An arginine on one strand of the bacterial putative septation protein SpoVG stands out at this site: both chains of the starting antibody Fv meet it, through a salt bridge, hydrogen bonds and side-chain packing. All structures and binding outcomes here are computed and would need testing by experiment.

Target sequence: MEITDIQFRHLNEEGRLRALVSVTFDRTFAVHDIKVIDGPERLFLAMPSRRMPDGRYRDIVHPVGSEMREKLEQAVLKEYRQTVESRNG

Starting Fv: VH: EVQLVESGGGLVQPGGSLRLSCAASGFTFFENDMNWVRQAPGKGLEWVGQIENYEHDGTTHYAESVKGRFTISRDDSKNSLYLQMNSLKTEDTAVYYCARLEYGEEYGMDYWGQGTTVTVSS VL: DIVMTQTPLSLSVTPGQPASISCKSSQSVLDDGGINLLNWVLQKPGQSPQRLIYEASNRASGVPDRFSGSGSGTDFTLKISRVEAEDVGVYYCMQGYHGDTFGQGTKLEIK

Here is the predicted structure of the unmutated complex.
Amino acid sequence: MEITDIQFRHLNEEGRLRALVSVTFDRTFAVHDIKVIDGPERLFLAMPSRRMPDGRYRDIVHPVGSEMREKLEQAVLKEYRQTVESRNG
Amino acid sequence: EVQLVESGGGLVQPGGSLRLSCAASGFTFFENDMNWVRQAPGKGLEWVGQIENYEHDGTTHYAESVKGRFTISRDDSKNSLYLQMNSLKTEDTAVYYCARLEYGEEYGMDYWGQGTTVTVSS
Amino acid sequence: DIVMTQTPLSLSVTPGQPASISCKSSQSVLDDGGINLLNWVLQKPGQSPQRLIYEASNRASGVPDRFSGSGSGTDFTLKISRVEAEDVGVYYCMQGYHGDTFGQGTKLEIK
């Protein structure tokens, strides 16, 4: 499964939510509202989620296995940093 | 390797207080919801409460049996989970486990610590 | 308040024979996405609990294929196709849809 497009919305340089992201896989399947979050140690991705009846959140989509999780995170964060650098430069 | 290590258990009198810690390593702690589960001597497992991950502001949830007496907190900079227990009762006597909720929250509790023993007796 | 009821509470099995454990919830644990938020956990003697099955039927990493889970909504079953000596312990179902709630446990012993 290959990441074939990454589109950012709501780019913020302040606060915890830094961007909303749409990612397209194999040019055929898109996931919207992935979040770039400013974490305690580093930026990270959070998946789109819904609020459950017990008040807890549950992801509606997620990478399966650590390899896909790391691949997705590295690709999106690399593109995020390049996008932010282009706006400032 | 994922590791969870509980500490802070001991003997305490009814009405007393105790603070448990859980040190986490081998994973990105701030991405995970974390749980406390207890087991009274010779009894089954009882969920105590959960603290949500950094994305959801560490929001806490508690079993009815401990609401108002127990407080879960976390320090993501120290990879640590805490359980503050106040107004302890003899029925709080148990082994206390911390447990990780797997990333994505769809898989349940995938890793458990070895437990720390709390004894509440006069 | 959701109640998880396990039967039997104790099970004695000859090695190599199958075992089956039932878990019933007082409310459905099937979420809006068609996912059963039902887990099976094993606690071996003197050890911490370990996850066996998640989402009713998925084996956790490292769990032998002799363990299988099935069921939906309110009725769930854990099966062990051929019990081995290392399978001794207490088995718990746990629901994760309405908070987290464990069943009473089922003790598995070898005859």

Numbering is sequential along each chain and follows no antibody scheme. The arginine is target R56, which pairs with light-chain D100 and lies against heavy-chain Q50 and H61. Elsewhere, heavy-chain F30 and Y54 cover target P40 and F44.

Trial 1 makes heavy-chain E106→F + light-chain H98→K, and predicted binding is on a par with the starting design. The CDR-H3 glutamate has no stable contact, whereas phenylalanine lies against target R58, D59, I60 and H62. Light-chain position 98 only grazes the target with either side chain. The added packing brings no net benefit, and neither replacement is kept.

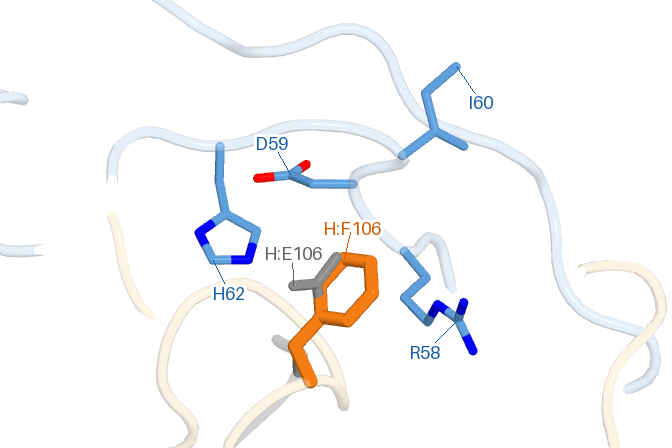
Heavy-chain E106→F, with the old side chain in gray, the new one in orange, and target R58, D59, I60 and H62 in blue. These views use one predicted model apiece and draw its polar contacts as dashes; the text follows the consensus of the predictions, so the two can differ.

In trial 2, heavy-chain N32→Y + E106→T, the predicted affinity improves. Neither original residue holds a steady contact. Now the CDR-H1 tyrosine hydrogen-bonds to R69 on a target helix, and the threonine to target R58. Heavy-chain E52 also gains a bond to the backbone of target Y57, while heavy-chain Q50 loses one to target R56. The new bonds plausibly explain the gain, though neither replacement can take sole credit. Both are carried forward.

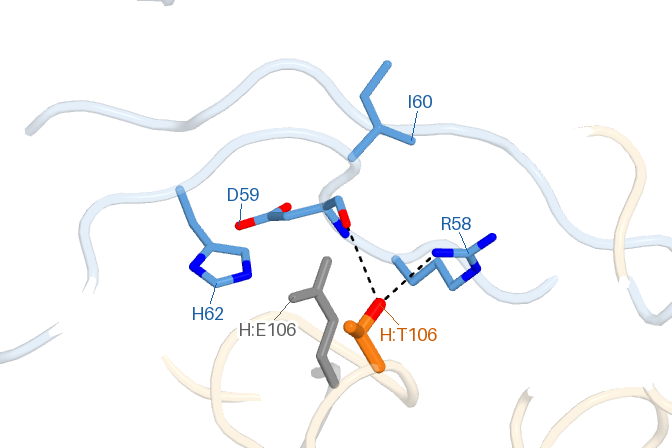
Heavy-chain E106→T beside target R58, D59, I60 and H62.

Trial 3, light-chain H98→K alone, has essentially no effect on modelled binding. The CDR-L3 histidine now rests against target D54, while lysine only brushes D54 and R56. No salt bridge forms with the aspartate, which may be why the positive charge earns nothing. Histidine stays.

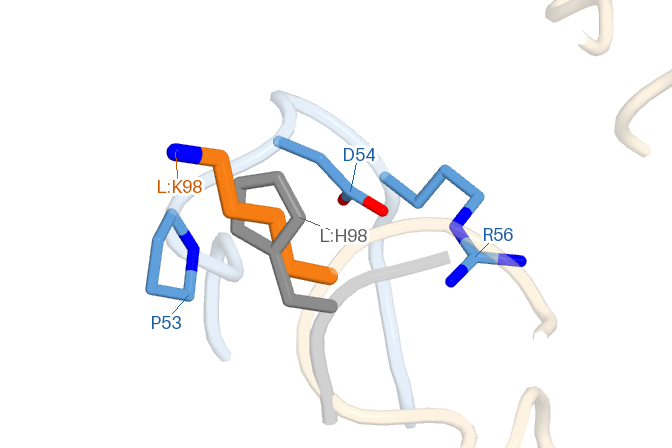
Light-chain H98→K near target P53, D54 and R56.

Trial 4 examines light-chain H98→N, and the predicted result is parity with the best design so far. The smaller asparagine scarcely reaches target D54, and the hydrogen bonds from heavy-chain Y32 and T106 drop out. The unchanged outcome suggests that position 98 is tolerant, and cautions against reading much into any single bond. The replacement is not kept.

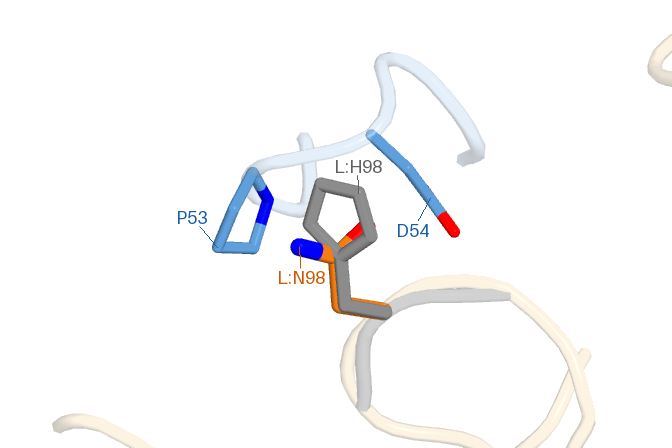
Light-chain H98→N near target P53 and D54.

In trial 5, heavy-chain Y103→R + light-chain G33→E, the computed affinity declines. The CDR-H3 tyrosine contacts target D59, H62 and P63 and shares a backbone hydrogen bond with D59. Arginine bonds instead to the backbone of target L45 and brings its charge close to target R69. The CDR-L1 glutamate meets target R50 more fully than glycine does, but without a salt bridge. Repulsion from R69 is a plausible cause, although the replacements are not separated. Both are dropped.

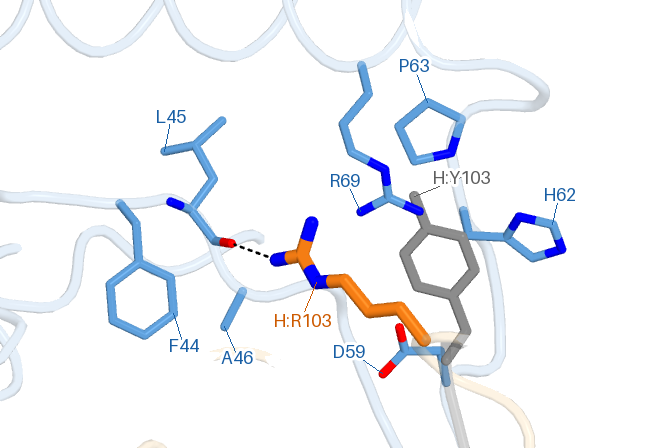
Heavy-chain Y103→R among target residues including L45, D59, H62, P63 and R69.

Trial 6, heavy-chain Y54→V, is about neutral for predicted binding. The CDR-H2 tyrosine spans target R16, I37, G39, P40 and F44. Valine gives up I37 and G39 but keeps the rest, including the bond from its backbone to R16, and heavy-chain D76 comes against target P40. A smaller hydrophobic group seems adequate in this background, but tyrosine stays.

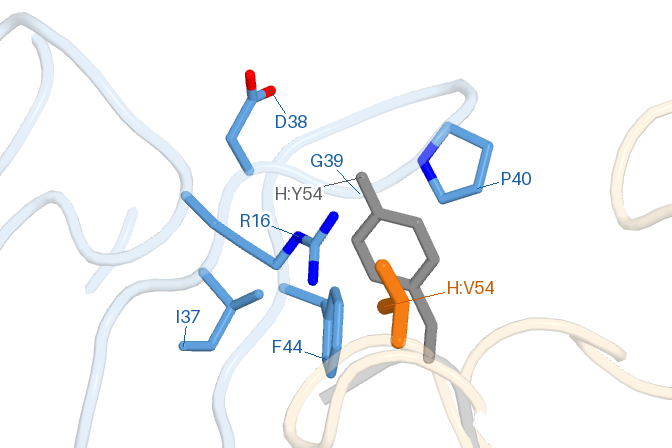
Heavy-chain Y54→V with target R16, I37, D38, G39, P40 and F44.

Trial 7 makes light-chain G99→L, and the result is a predicted gain over the best design so far. The glycine backbone in CDR-L3 hydrogen-bonds to target D54 and R56. Leucine keeps only the D54 bond but also lays its side chain against that loop residue. This packing, or a less flexible CDR, may outweigh the few heavy-chain contacts lost elsewhere. Leucine is carried forward.

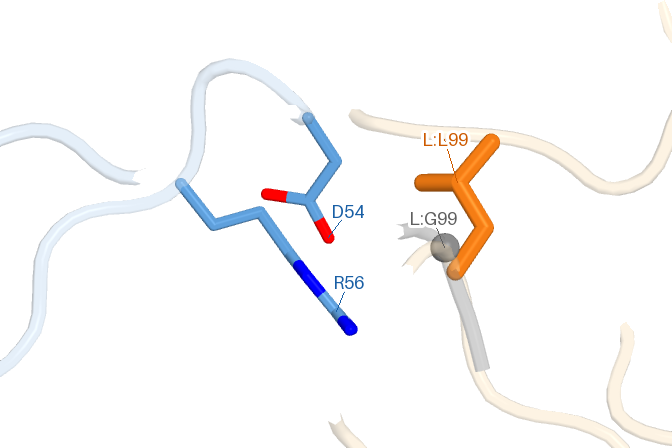
Light-chain G99→L beside target D54 and R56.

Trial 8 repeats heavy-chain Y54→V on this new background, and the modelled affinity falls. Here tyrosine also hydrogen-bonds to the backbone of target D38. Valine loses that bond, the backbone bond to target R16, and contact with I37 and G39. It gives up more than in trial 6, which may explain the different outcome. Tyrosine is retained.

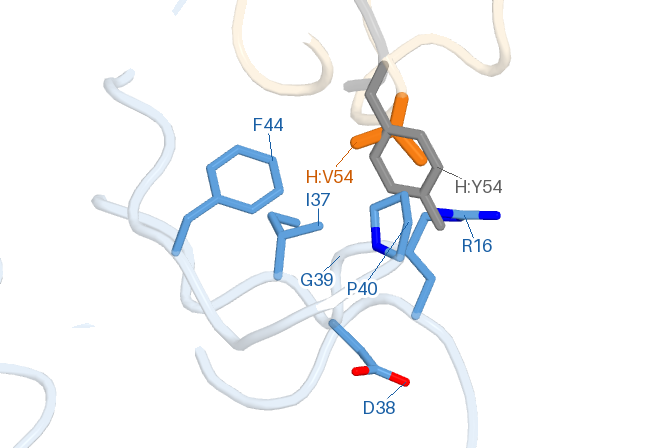
Heavy-chain Y54→V against target R16, I37 to P40, and F44.

Trial 9, heavy-chain T106→V + light-chain D31→R, is unfavorable for predicted binding. The threonine by now only skims target R58 and H62, and valine makes no lasting contact. The CDR-L1 aspartate forms salt bridges with target R50 and R58. Arginine loses both, touching target M52 and placing a positive charge near R50. The charge reversal is the likelier cause, though it is not tested alone. Neither replacement is kept.

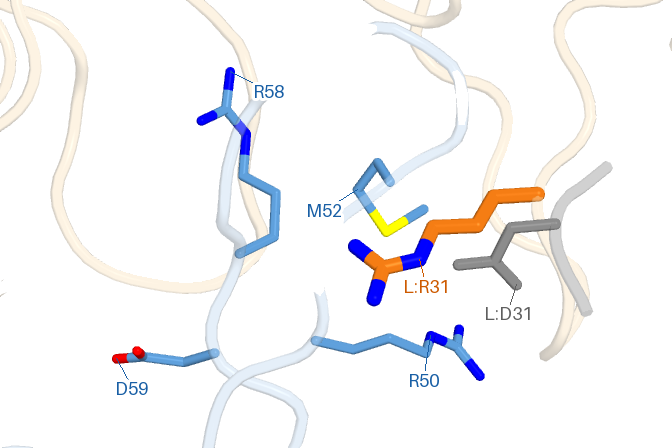
Light-chain D31→R with target R50, M52, R58 and D59.

Trial 10 examines heavy-chain Y54→D + G104→H, and computed binding shows a loss relative to the best design so far. Aspartate gains a salt bridge with target R16 and still touches P40, but leaves I37, D38, G39 and F44. In CDR-H3, histidine presses on target R58 and D59, where glycine made only glancing contact with the target. The new ion pair may not repay the lost aromatic cover, or the loop may need its glycine. Both replacements are set aside.

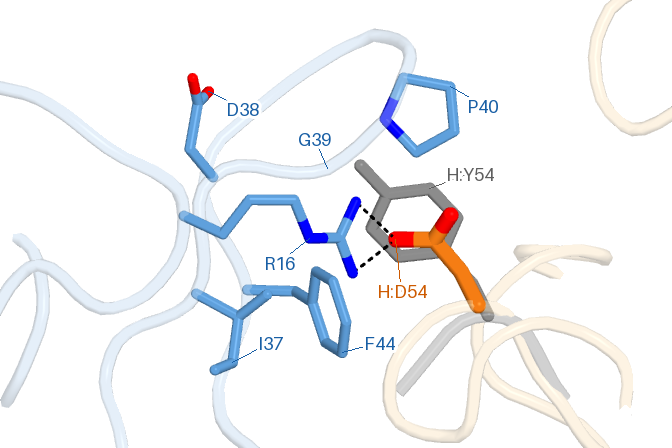
Heavy-chain Y54→D with target R16, I37, D38, G39, P40 and F44.

In trial 11, heavy-chain Q50→E + light-chain D31→Y, the expected affinity declines. The glutamine hardly engages target R56, whereas glutamate forms salt bridges with R56 and R58. The light-chain tyrosine trades the aspartate's bridges to target R50 and R58 for packing against R50, M52 and P53. Together with trial 9, this suggests that the light-chain acid matters, although a cost from the glutamate cannot be excluded. The pair is dropped.

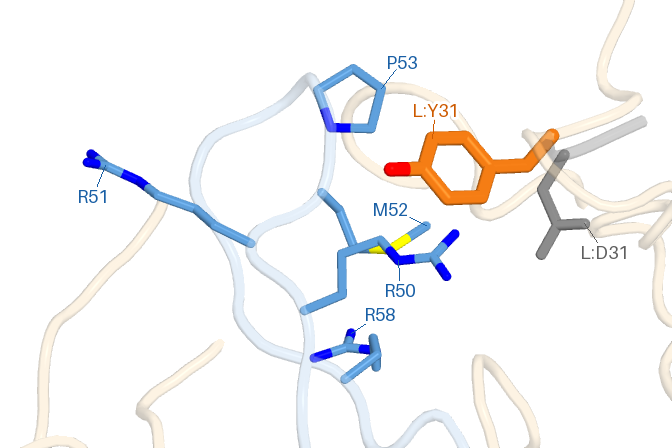
Light-chain D31→Y near target R50, R51, M52, P53 and R58.

Trial 12, heavy-chain D33→L + Y103→R, is predicted to be unfavorable. The CDR-H1 aspartate grazes target Y57, and leucine finds no steady partner. The tyrosine here lies across target M47, H62, P63 and R69, while arginine retains only the like-charged R69. Heavy-chain Y32 also loses its bond to that residue. As in trial 5, lost packing and repulsion offer a reasonable explanation. Neither replacement is adopted.

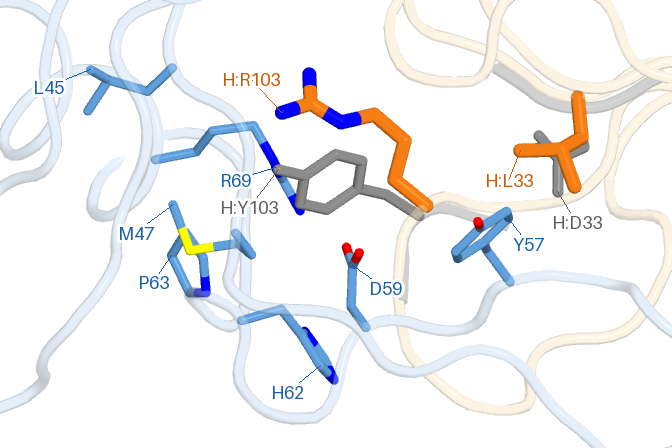
Heavy-chain D33→L + Y103→R with target residues including M47, Y57, H62, P63 and R69.

Trial 13 makes light-chain L99→F + D100→P, and the result is a large predicted loss against the best design so far. Phenylalanine leans on target R56 and abandons leucine's contacts with D54. Proline removes the salt bridge to R56 and has no stable contact of its own. Neighboring CDR-L3 backbone groups gain bonds to R56, but several heavy-chain contacts disappear. The missing charge and a reshaped loop could both contribute. The pair is discarded.

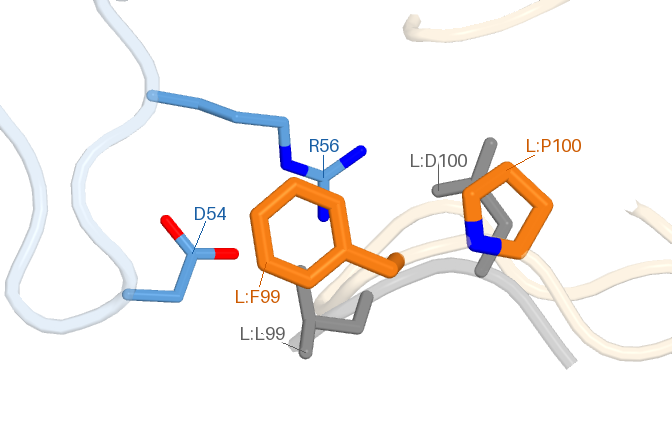
Light-chain L99→F + D100→P beside target D54 and R56.

In trial 14, heavy-chain H56→Y + light-chain L99→G, the modelled affinity drops sharply. The CDR-H2 tyrosine keeps histidine's contact with target Y57 and adds a hydrogen bond to S49. Glycine recovers its backbone bond to target R56 but loses the packing on D54. Heavy-chain E52 and Y54 also lose their bonds to the target backbone. Undoing trial 7 probably accounts for part of the loss, and the bulkier tyrosine may disturb its own loop. Neither replacement is kept.

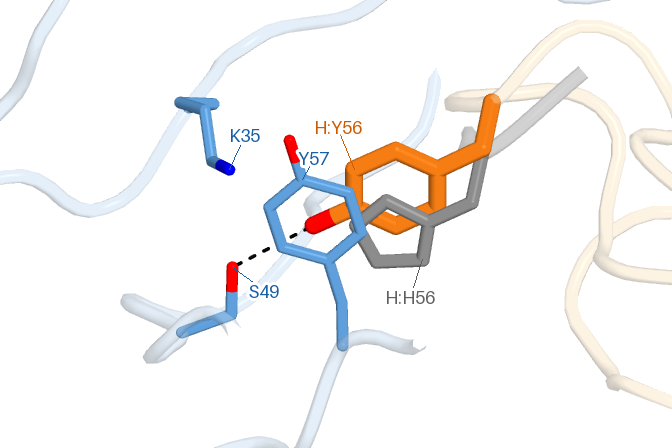
Heavy-chain H56→Y near target K35, S49 and Y57.

Trial 15, heavy-chain D33→F + E105→G, is favorable for predicted binding. Phenylalanine settles against target Y57, which aspartate only brushes and leucine failed to engage. Glycine gives up most of the CDR-H3 glutamate's contact with target R58, but heavy-chain T106 now packs there. Light-chain L99 also reaches target R56, while heavy-chain E31 loses its salt bridge with target R42. Aromatic packing, added loop freedom or both may be responsible. Both replacements are kept.

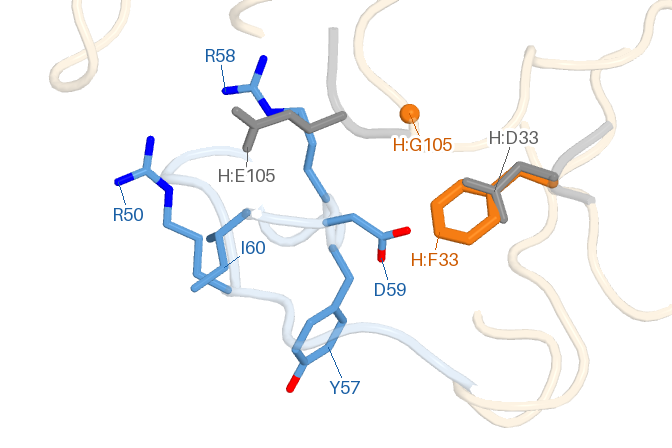
Heavy-chain D33→F + E105→G with target R50, Y57, R58, D59 and I60.

The best design overall carries heavy-chain N32→Y + D33→F + E105→G + E106→T and light-chain G99→L. It is predicted to bind far better than the start, and its interface is modelled with confidence.

Final Fv: VH: EVQLVESGGGLVQPGGSLRLSCAASGFTFFEYFMNWVRQAPGKGLEWVGQIENYEHDGTTHYAESVKGRFTISRDDSKNSLYLQMNSLKTEDTAVYYCARLEYGGTYGMDYWGQGTTVTVSS VL: DIVMTQTPLSLSVTPGQPASISCKSSQSVLDDGGINLLNWVLQKPGQSPQRLIYEASNRASGVPDRFSGSGSGTDFTLKISRVEAEDVGVYYCMQGYHLDTFGQGTKLEIK

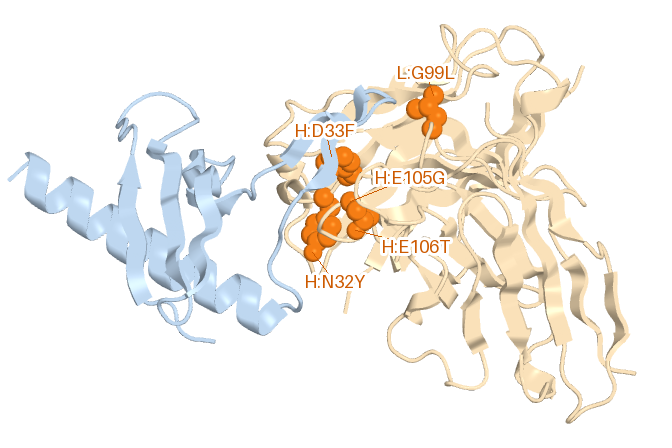
The final complex, with the target in pale blue, the binder in pale orange and the side chains that differ from the start as orange spheres.

The predictions favor light-chain acids facing the target's strand arginines: D100 at target R56, D31 at R58 and D32 at R50. Beside them they favor leucine at light-chain 99, against target D54, the only gain traced to a single replacement. Light-chain 98 accepts histidine, lysine or asparagine about equally.

On the heavy chain, the predictions favor aromatic side chains: Y32 bonding to target R69, F33 against Y57, Y54 over I37, P40 and F44, and Y103 across H62, P63 and R69. Heavy-chain F30 adds cover on target P40 and F44, and heavy-chain E31, E55 and D57 pair with target R69, K35 and R16, although these binder positions are never varied. Small residues at heavy-chain 104 to 106 belong to the preferred combination, on the evidence of paired replacements only.

The predictions argue against placing arginine near target R50 or R69, removing the acids at light-chain 31 and 100, and shrinking heavy-chain Y54, which is tolerated in only one background. Light-chain L99 and D100 call for the most care, since both of the largest predicted losses involve replacing one or both of them.